# Exploring a minibinder interface with A7TQS6

The starting design is a helical minibinder of 100 residues, and the modelling cannot settle on how it sits against its target, the protein with UniProt accession A7TQS6. All structures and binding effects described here are computed, and none has been measured.

Target sequence: MNEDGSVCNKILIAFQDNDQIANLKESVLGEVFRLDKANTNHDENIIKGLTWSTKYYEVRYDLYVDTFDDFEEWCKDLISSEYDDLREVLSGIIVIDSYTMEKDKIDQNKLLGQLGSVLQDKFFVFMNTNKDISQDVIDELNDDNSMQLTSDSGNSVEIINYHNVSNLKLNQYNEKIGFERVREIIDTCEWSGGHRVQTVEAKADSTDVDLESVFNRLKEARLKYLEIEDEDEREQFALEISNEFAEFLQ

Starting binder sequence: MSTEELMEELQRLYEEAMSTDDPEKFRELLERMLELAQEAMEQVPEGLSEEERERYRRAMERLIRLIQRAIDAVDNGDLRRARRILYWIELLMELYHRLF

The predicted pose of the binder on its target:
Amino acid sequence: MNEDGSVCNKILIAFQDNDQIANLKESVLGEVFRLDKANTNHDENIIKGLTWSTKYYEVRYDLYVDTFDDFEEWCKDLISSEYDDLREVLSGIIVIDSYTMEKDKIDQNKLLGQLGSVLQDKFFVFMNTNKDISQDVIDELNDDNSMQLTSDSGNSVEIINYHNVSNLKLNQYNEKIGFERVREIIDTCEWSGGHRVQTVEAKADSTDVDLESVFNRLKEARLKYLEIEDEDEREQFALEISNEFAEFLQ
Amino acid sequence: MSTEELMEELQRLYEEAMSTDDPEKFRELLERMLELAQEAMEQVPEGLSEEERERYRRAMERLIRLIQRAIDAVDNGDLRRARRILYWIELLMELYHRLF
């Protein structure tokens, strides 16, 4: 629970149970949440009192670590109306599993769509461990999902490759991929109870801006950045946004 | 027993259930949790508005159903599913404290 009495922010991360689960836990928890190996090695499935920090804010959250054998069964439980209250307390969900393009597994994409409908303002990341799915294919899948989810006012479901087979930092649209993209999604999610980061020198009477307003501006800037096709204009826009927030938070 | 006392005892039983490897003890703890949740549903706190009373009843009904499903999972030999349901209950615990 937050010190102000509101429900503490919570993230659920769930791993498909396979021979690589220990390595996947170490890698994902370390890269996304900055947790050391001791925190990923034993019976603790609930890690409380974590801090998510960015240049602009800090928030407190709890991390819930789950495992499952079958994504469809796990997902159907999560979607059911009996878990409405559970979904309400989450800020977002990350699943680590192998995505498949086979016809007899086409239900996986339908399940992701159903999740998007019930999660609406919560993020959902499917971290794909299947090395055979290229980044271009992931980009097309996410484009298709965004079109469908936008019509339902949900826009939170994203598939992200765990493996960087092509050893690139950006996709074909100059967007972040991999762990950096996961962290970017968490940076911009809807938290409660966040605290604006400021320095003594930057605090001069510019502290009236609430944290929700900063999050919304970051979201808007990200969307506009993605719409810019020219690389030089995109870089200039990113520099302008960085300078704006640096002045505000100095 | 007050709602606050019921929730504290439920938390203690939850923690004990999560720490035991003994399936029979685990099931026993789930049964005790079920009894407390049923008691909490019958002892709706005084002073709640009609809307708050309905939210309380729905929350307790969901808790009871989740505990029942966990017990059913144990009876079917699926301890992993039973433990997963307890994770969902933990996620709800702060919500219940806010309501009561």
């Amino acid at each position: 629970m937050n010190e102000d009495g509101s429900v503490c922010n919570k993230i659920l991360i769930a791993f498909q149970d396979n021979d690589q689960i220990a390595n996947l836990k170490e890698s994902v928890l370390g890269e996304v949440f900055r947790l050391d190996k001791a925190n990923t090695n034993h019976d603790e499935n609930i890690i409380k009192g974590l801090t998510w920090s960015t240049k602009y804010y800090e928030v407190r959250y709890d991390l819930y670590v789950d495992t499952f054998d079958d994504f469809e069964e796990w997902c159907k439980d999560l979607i059911s109306s009996e878990y409405d209250d559970l979904r309400e307390v989450l800020s977002g969900i990350i699943v680590i599993d192998s995505y498949t393009m086979e016809k007899d597994k086409i239900d996986q994409n339908k399940l992701l769509g159903q999740l998007g409908s019930v999660l609406q303002d919560k993020f959902f990341v499917f971290m794909n461990t299947n090395k055979d799915i290229s980044q271009d294919v992931i980009d097309e899948l996410n484009d298709d999902n965004s079109m469908q989810l936008t019509s339902d006012s949900g826009n939170s479901v994203e598939i992200i490759n765990y493996h960087n087979v092509s050893n690139l930092k950006l996709n074909q649209y100059n967007e972040k991929i991999g762990f950096e993209r996961v962290r970017e999604i968490i940076d911009t999610c809807e938290w409660s109870g966040g605290h604006r980061v400021q320095t003594v020198e930057a605090k001069a009477d510019s502290t009236d801006v609430d944290l929700e307003s900063v999050f919304n501006r970051l979201k808007e800037a990200r969307l506009k950045y993605l719409e810019i096709e020219d690389e030089d204009e995109r870089e200039q826009f990113a520099l302008e946004i960085s300078n704006e927030f640096a002045e505000f938070l100095q | 027993m007050s709602t606050e006392e019921l929730m504290e005892e439920l938390q203690r039983l939850y923690e004990e259930a999560m720490s035991t490897d003994d399936p029979e003890k685990f099931r026993e703890l789930l049964e005790r949790m079920l009894e407390l949740a049923q008691e909490a549903m019958e002892q709706v706190p005084e002073g709640l508005s009609e809307e708050e009373r309905e939210r309380y009843r729905r929350a307790m009904e969901r808790l009871i159903r989740l505990i029942q499903r966990a017990i059913d999972a144990v009876d079917n030999g699926d301890l992993r599913r039973a433990r997963r349901i307890l994770y969902w209950i933990e996620l709800l615990m702060e919500l219940y404290h806010r309501l009561f």

Each variant mutates the reference, meaning the best binder so far.

## Helix 4 and its neighbours

What follows from W88L, which shrinks a tryptophan on binder helix 4 that has no reliably placed target partners?

Prediction: The variant is a far better predicted binder and becomes the reference. The complex now has a defined arrangement, with binder Leu88 against target Tyr83. Leucine probably fits a space that the bulky indole ring cannot comfortably occupy.

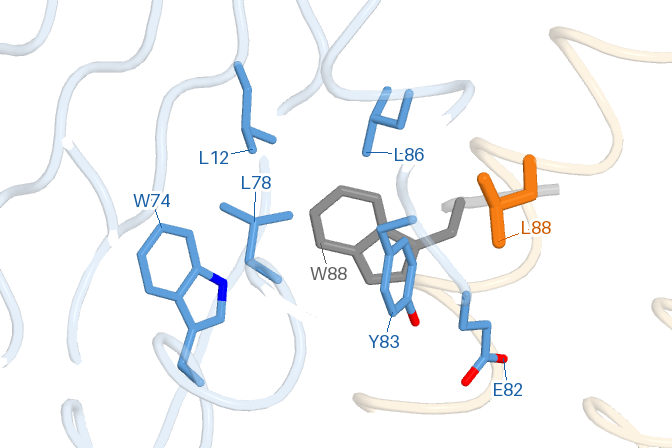
W88L near target Trp74, Tyr83 and Leu86, with the old side chain gray, the new one orange and target residues blue. Throughout, dashed lines are the polar contacts of just the one model drawn; the text follows the consensus of the predictions, so the two can differ.

Binder Tyr87 touches target Asn45, Ile46, Tyr64 and Asp66, and hydrogen-bonds to the backbone of Asn45, Val65 and Asp66. How does Y87M fare?

Prediction: Predicted binding is essentially unchanged, so the reference stays. Methionine covers the same patch without those hydrogen bonds, suggesting that filling this space matters more than supplying a hydroxyl.

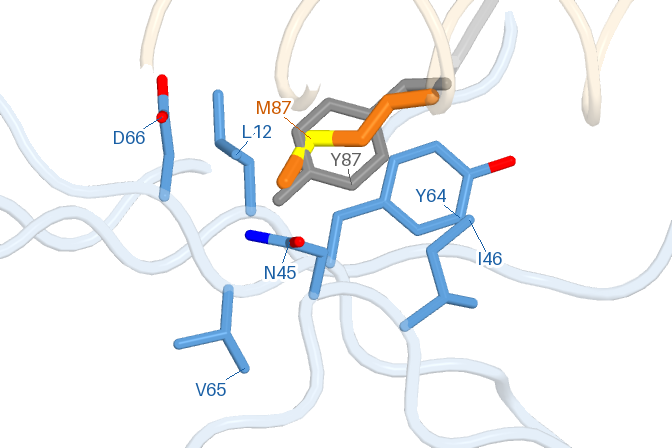
Y87M beside target Asn45, Ile46, Tyr64 and Asp66.

Binder Tyr14, on helix 1, grazes target Ile46. Binder Glu94, on helix 4, touches target Val7, bonds to the Cys8 backbone and pairs with Lys10, close to the like-charged Asp62. What do Y14I and E94F do together?

Prediction: The variant ranks far lower and no longer has a dependable placement. Replacing a charge with a large ring in polar surroundings may be costly, but so may shrinking position 14, and the two effects are not separated.

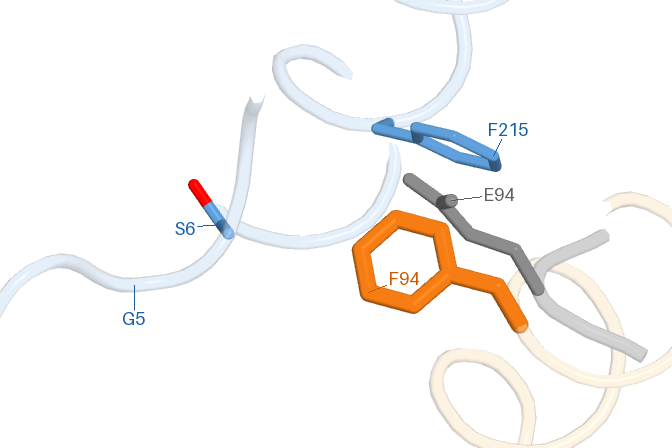
E94F with target Gly5, Ser6 and Phe215, the old binder overlaid on the new pose.

Binder Leu66, on helix 3, has no lasting target contact, while Tyr14 and Tyr87 both reach target Ile46. What comes of combining Y14W, L66F and Y87M?

Prediction: The combination ranks about level with the reference and is not kept. Binder Trp14 rests on target Ile46, and binder Phe66 reaches target Glu82. Lost salt bridges to target Asp77 and Lys10 may offset this added packing.

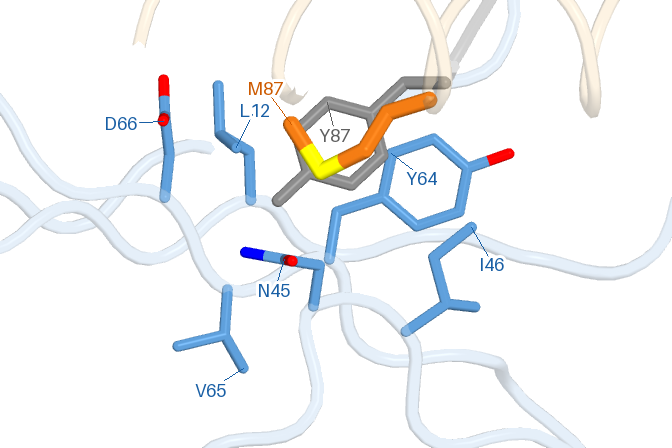
Y87M in the combined variant, with target Asn45, Ile46 and Asp66.

## Around target Tyr64, Tyr83 and Leu86

On helix 4, binder Leu91 lies against target Leu86 and Val89, and binder Glu94 engages target Val7, Cys8 and Lys10. What is the effect of L91I with E94D?

Prediction: The pair is expected to enhance affinity and is carried forward. Binder Ile91 adds target Tyr64 to its partners, while Asp94 keeps the glutamate's contacts. Isoleucine's branching may suit this hydrophobic patch, although neither mutation is tested alone.

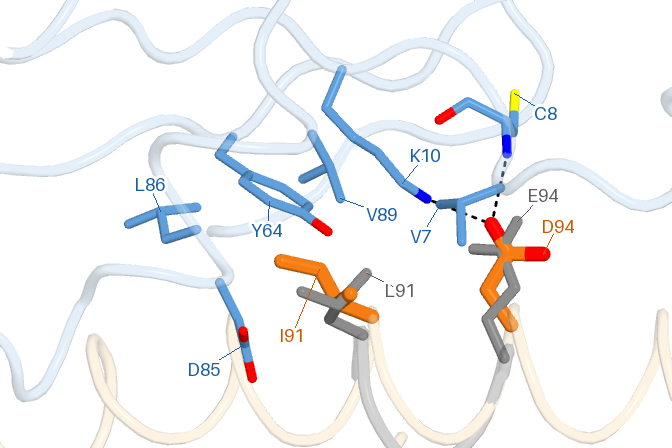
L91I and E94D with target Val7, Lys10, Tyr64, Leu86 and Val89.

Binder Met18, on helix 1, touches target Asn45 and Ile46. On helix 4, Arg80 pairs with target Asp17 and Asp69, and Leu88 meets target Tyr83, Asp85 and Leu86. How does a variant with M18R, R80K and L88W compare?

Prediction: It is a poorer predicted binder and docks differently. Arg18 bonds to the backbone of target Asp43, Lys80 retains only target Asp69, and Trp88 reaches target Leu78. Tryptophan's bulk is a plausible cause, but the other mutations may contribute.

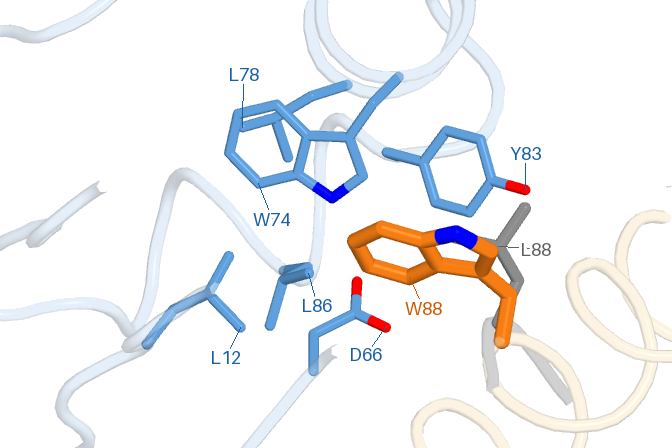
L88W near target Leu78, Tyr83 and Leu86, the old binder overlaid on the new pose.

Binder Leu88 and Ile91 share target Leu86 as a partner. What happens when L88W and I91L restore their starting identities?

Prediction: The predicted effect is strongly negative. The binder shifts, with Trp88 touching target Trp74 and hydrogen-bonding to target Asp66, and Leu91 reaching target Lys10 and Leu90. Binder Arg84 loses its salt bridge to that aspartate, so the new contacts seem to come at the expense of established ones.

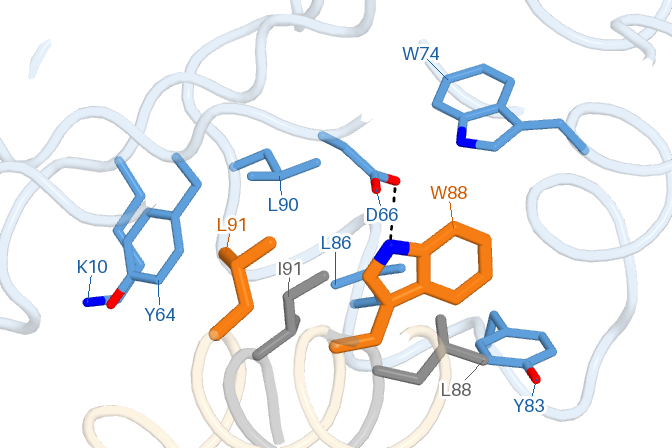
I91L and L88W with target Tyr64, Asp66, Trp74 and Leu86, the old binder overlaid on the new pose.

## Along the length of helix 4

Binder Leu48 occupies a loop without a steady target partner, and Leu95 touches target Val7. Do L48E and L95I alter the ranking?

Prediction: The ranking hardly moves, and the reference stands. Despite a shift in pose, Glu48 finds no stable partner and Ile95 still meets target Val7, which appears to accept either aliphatic side chain.

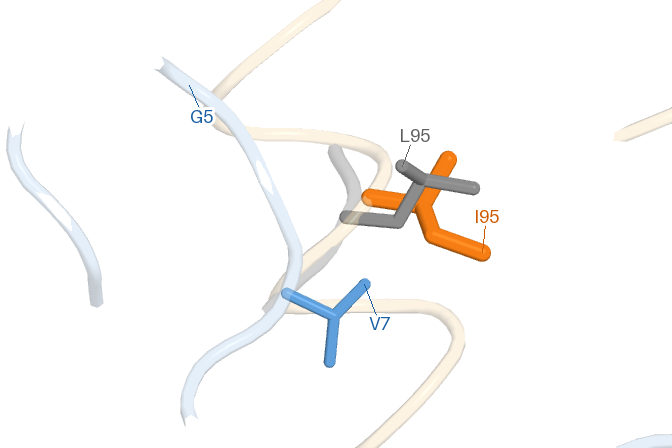
L95I beside target Gly5 and Val7.

Binder Arg80 bridges target Asp17 and Asp69, binder Tyr87 lies against target Ile46 and Tyr64, and binder Asp94 pairs with target Lys10. What results from R80K, Y87M and D94E?

Prediction: Predicted binding is improved, making this the reference. In a shifted pose, Lys80 and Glu94 preserve those salt bridges, and Met87 reaches target Leu12. Flexible methionine may settle more snugly against the target's strands here. However, Y87M alone was neutral in an earlier background, so the gain cannot be assigned to it.

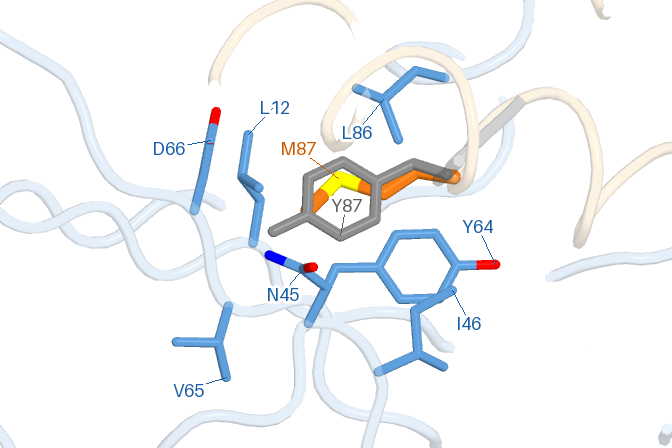
Y87M among target Leu12, Ile46, Tyr64, Val65 and Asp66.

Binder Lys80 now touches target Thr67 and Phe68 and pairs with target Asp17 and Asp69. What does K80R do by itself?

Prediction: The predicted effect is neutral, and lysine stays. Arginine keeps both salt bridges and adds a hydrogen bond to target Thr67. Either positive side chain apparently satisfies this acidic site.

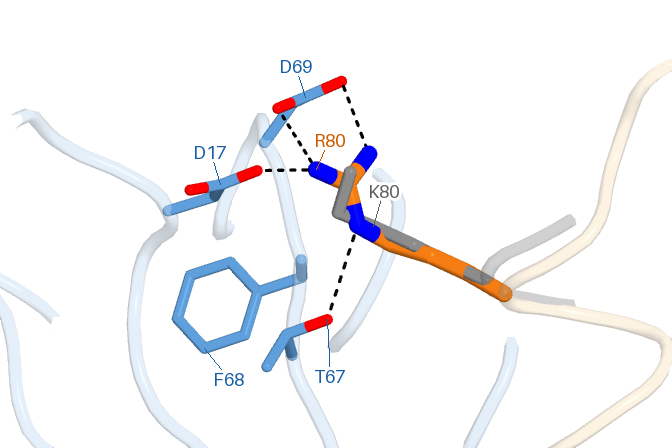
K80R with target Asp17, Thr67, Phe68 and Asp69.

Binder Leu88 still nestles against target Tyr83, Asp85 and Leu86. How does this reference respond to L88W alone?

Prediction: Predicted binding is sharply reduced. Trp88 adds contacts with target Asp77 and Leu78, but the binder moves, drawing its Met18 off target Ile46 and its Lys80 off target Thr67 and Phe68. This isolates the cost of tryptophan, whose size probably disturbs packing elsewhere.

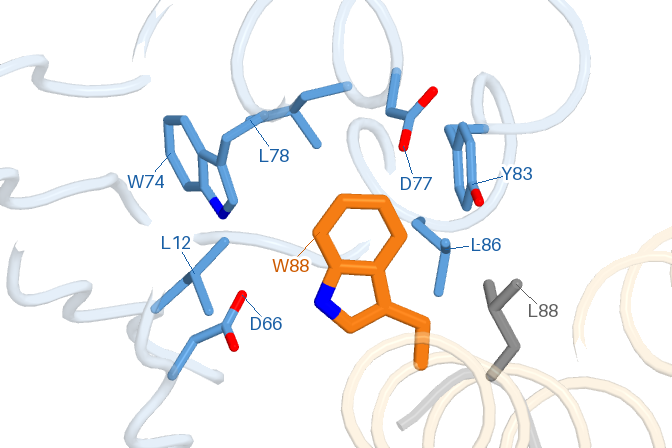
L88W with target Asp77, Leu78, Tyr83 and Leu86.

Binder Glu15, on helix 1, lacks a consistent target contact. What if E15R accompanies L88W, which replaces the leucine beside target Tyr83?

Prediction: The pair is expected to reduce affinity greatly. Arg15 forms a salt bridge with target Asp43, and Trp88 hydrogen-bonds to target Asp66, yet binder Met18 and Lys80 lose the same packing as before. An extra charge pair seems unable to make up for the tryptophan.

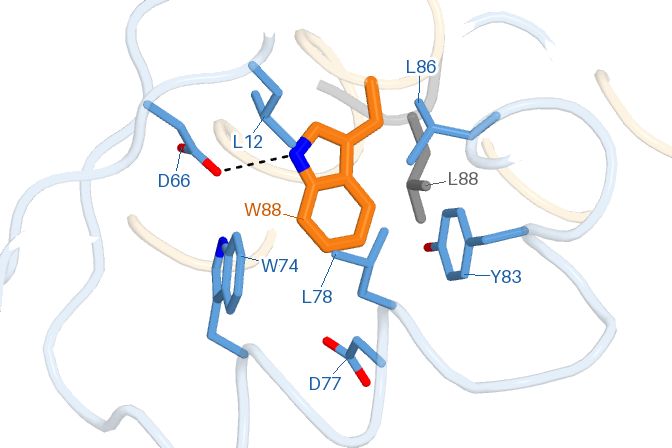
L88W near target Asp66, Trp74 and Tyr83, the old binder overlaid on the new pose.

## The target's N-terminal segment and a binder loop

Binder Glu94 touches target Val7 and sits near both target Lys10, which attracts it, and Asp62, which repels it. Where does E94L rank?

Prediction: It ranks alongside the reference and is not adopted. Leu94 leans on target Gly5 and Val7. Losing attraction and repulsion together may roughly balance, so charge removal alone is unlikely to explain the earlier result for Y14I with E94F.

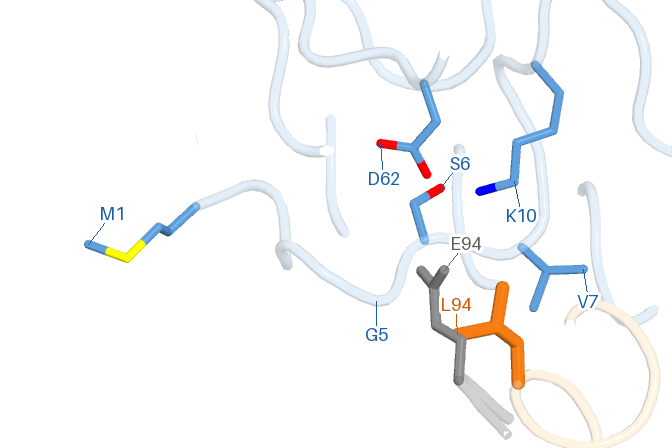
E94L with target Gly5, Val7, Lys10 and Asp62.

Binder Gly47 lies in a loop with no persistent target contact. What does G47T change?

Prediction: Expected affinity stays about the same, and glycine is retained. Thr47 also lacks a regular partner. Binder Arg55 gains a salt bridge to target Glu227, a change the loop's own contacts do not explain.

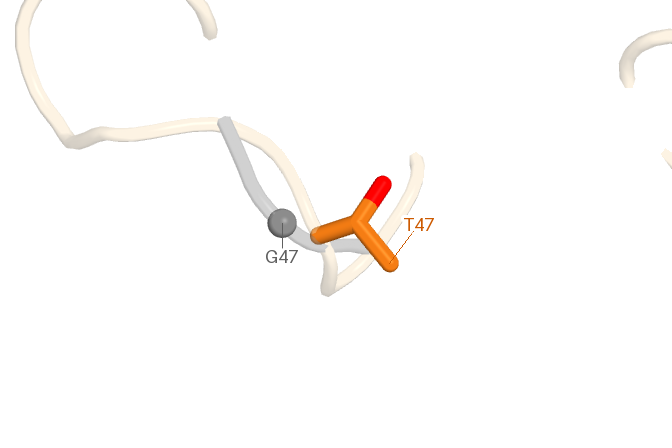
G47T with the old binder overlaid on the new pose and no target residue near enough to draw.

## The whole interface

The best design overall is the reference established by R80K, Y87M and D94E. It differs from the start by R80K, Y87M, W88L and L91I, and is a far better predicted binder with a confidently modelled interface.

Final binder sequence: MSTEELMEELQRLYEEAMSTDDPEKFRELLERMLELAQEAMEQVPEGLSEEERERYRRAMERLIRLIQRAIDAVDNGDLKRARRILMLIEILMELYHRLF

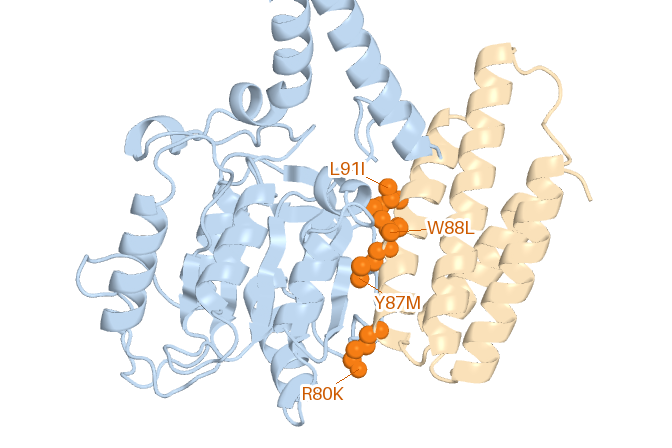
The final complex, with the target pale blue, the binder pale orange and side chains that differ from the start as orange spheres.

The predictions favor an interface carried by binder helix 4, with a hydrophobic centre. Met87 covers target Leu12, Ile46 and Tyr64, although tyrosine serves comparably in an earlier background. Leu88 meets target Tyr83 and Leu86, and Ile91 meets target Tyr64, Leu86 and Val89.

Around this centre, the favored design offers complementary charges, including lysine or arginine at position 80 for target Asp17 and Asp69. Binder Arg81 and Arg84 pair with target Asp77, Arg84 also with target Asp66, Arg62 with target Asp85, and Glu90 with target Lys48, though these binder positions are never varied. Position 94 tolerates an acid or leucine, and the tested loop mutations offer no predicted gain.

The clearest thing to avoid is tryptophan at position 88, even when it adds contacts. Combining Y14I with E94F is also strongly disfavored. For this target, the predictions favor side chains that fit their own site while leaving the rest of the interface seated.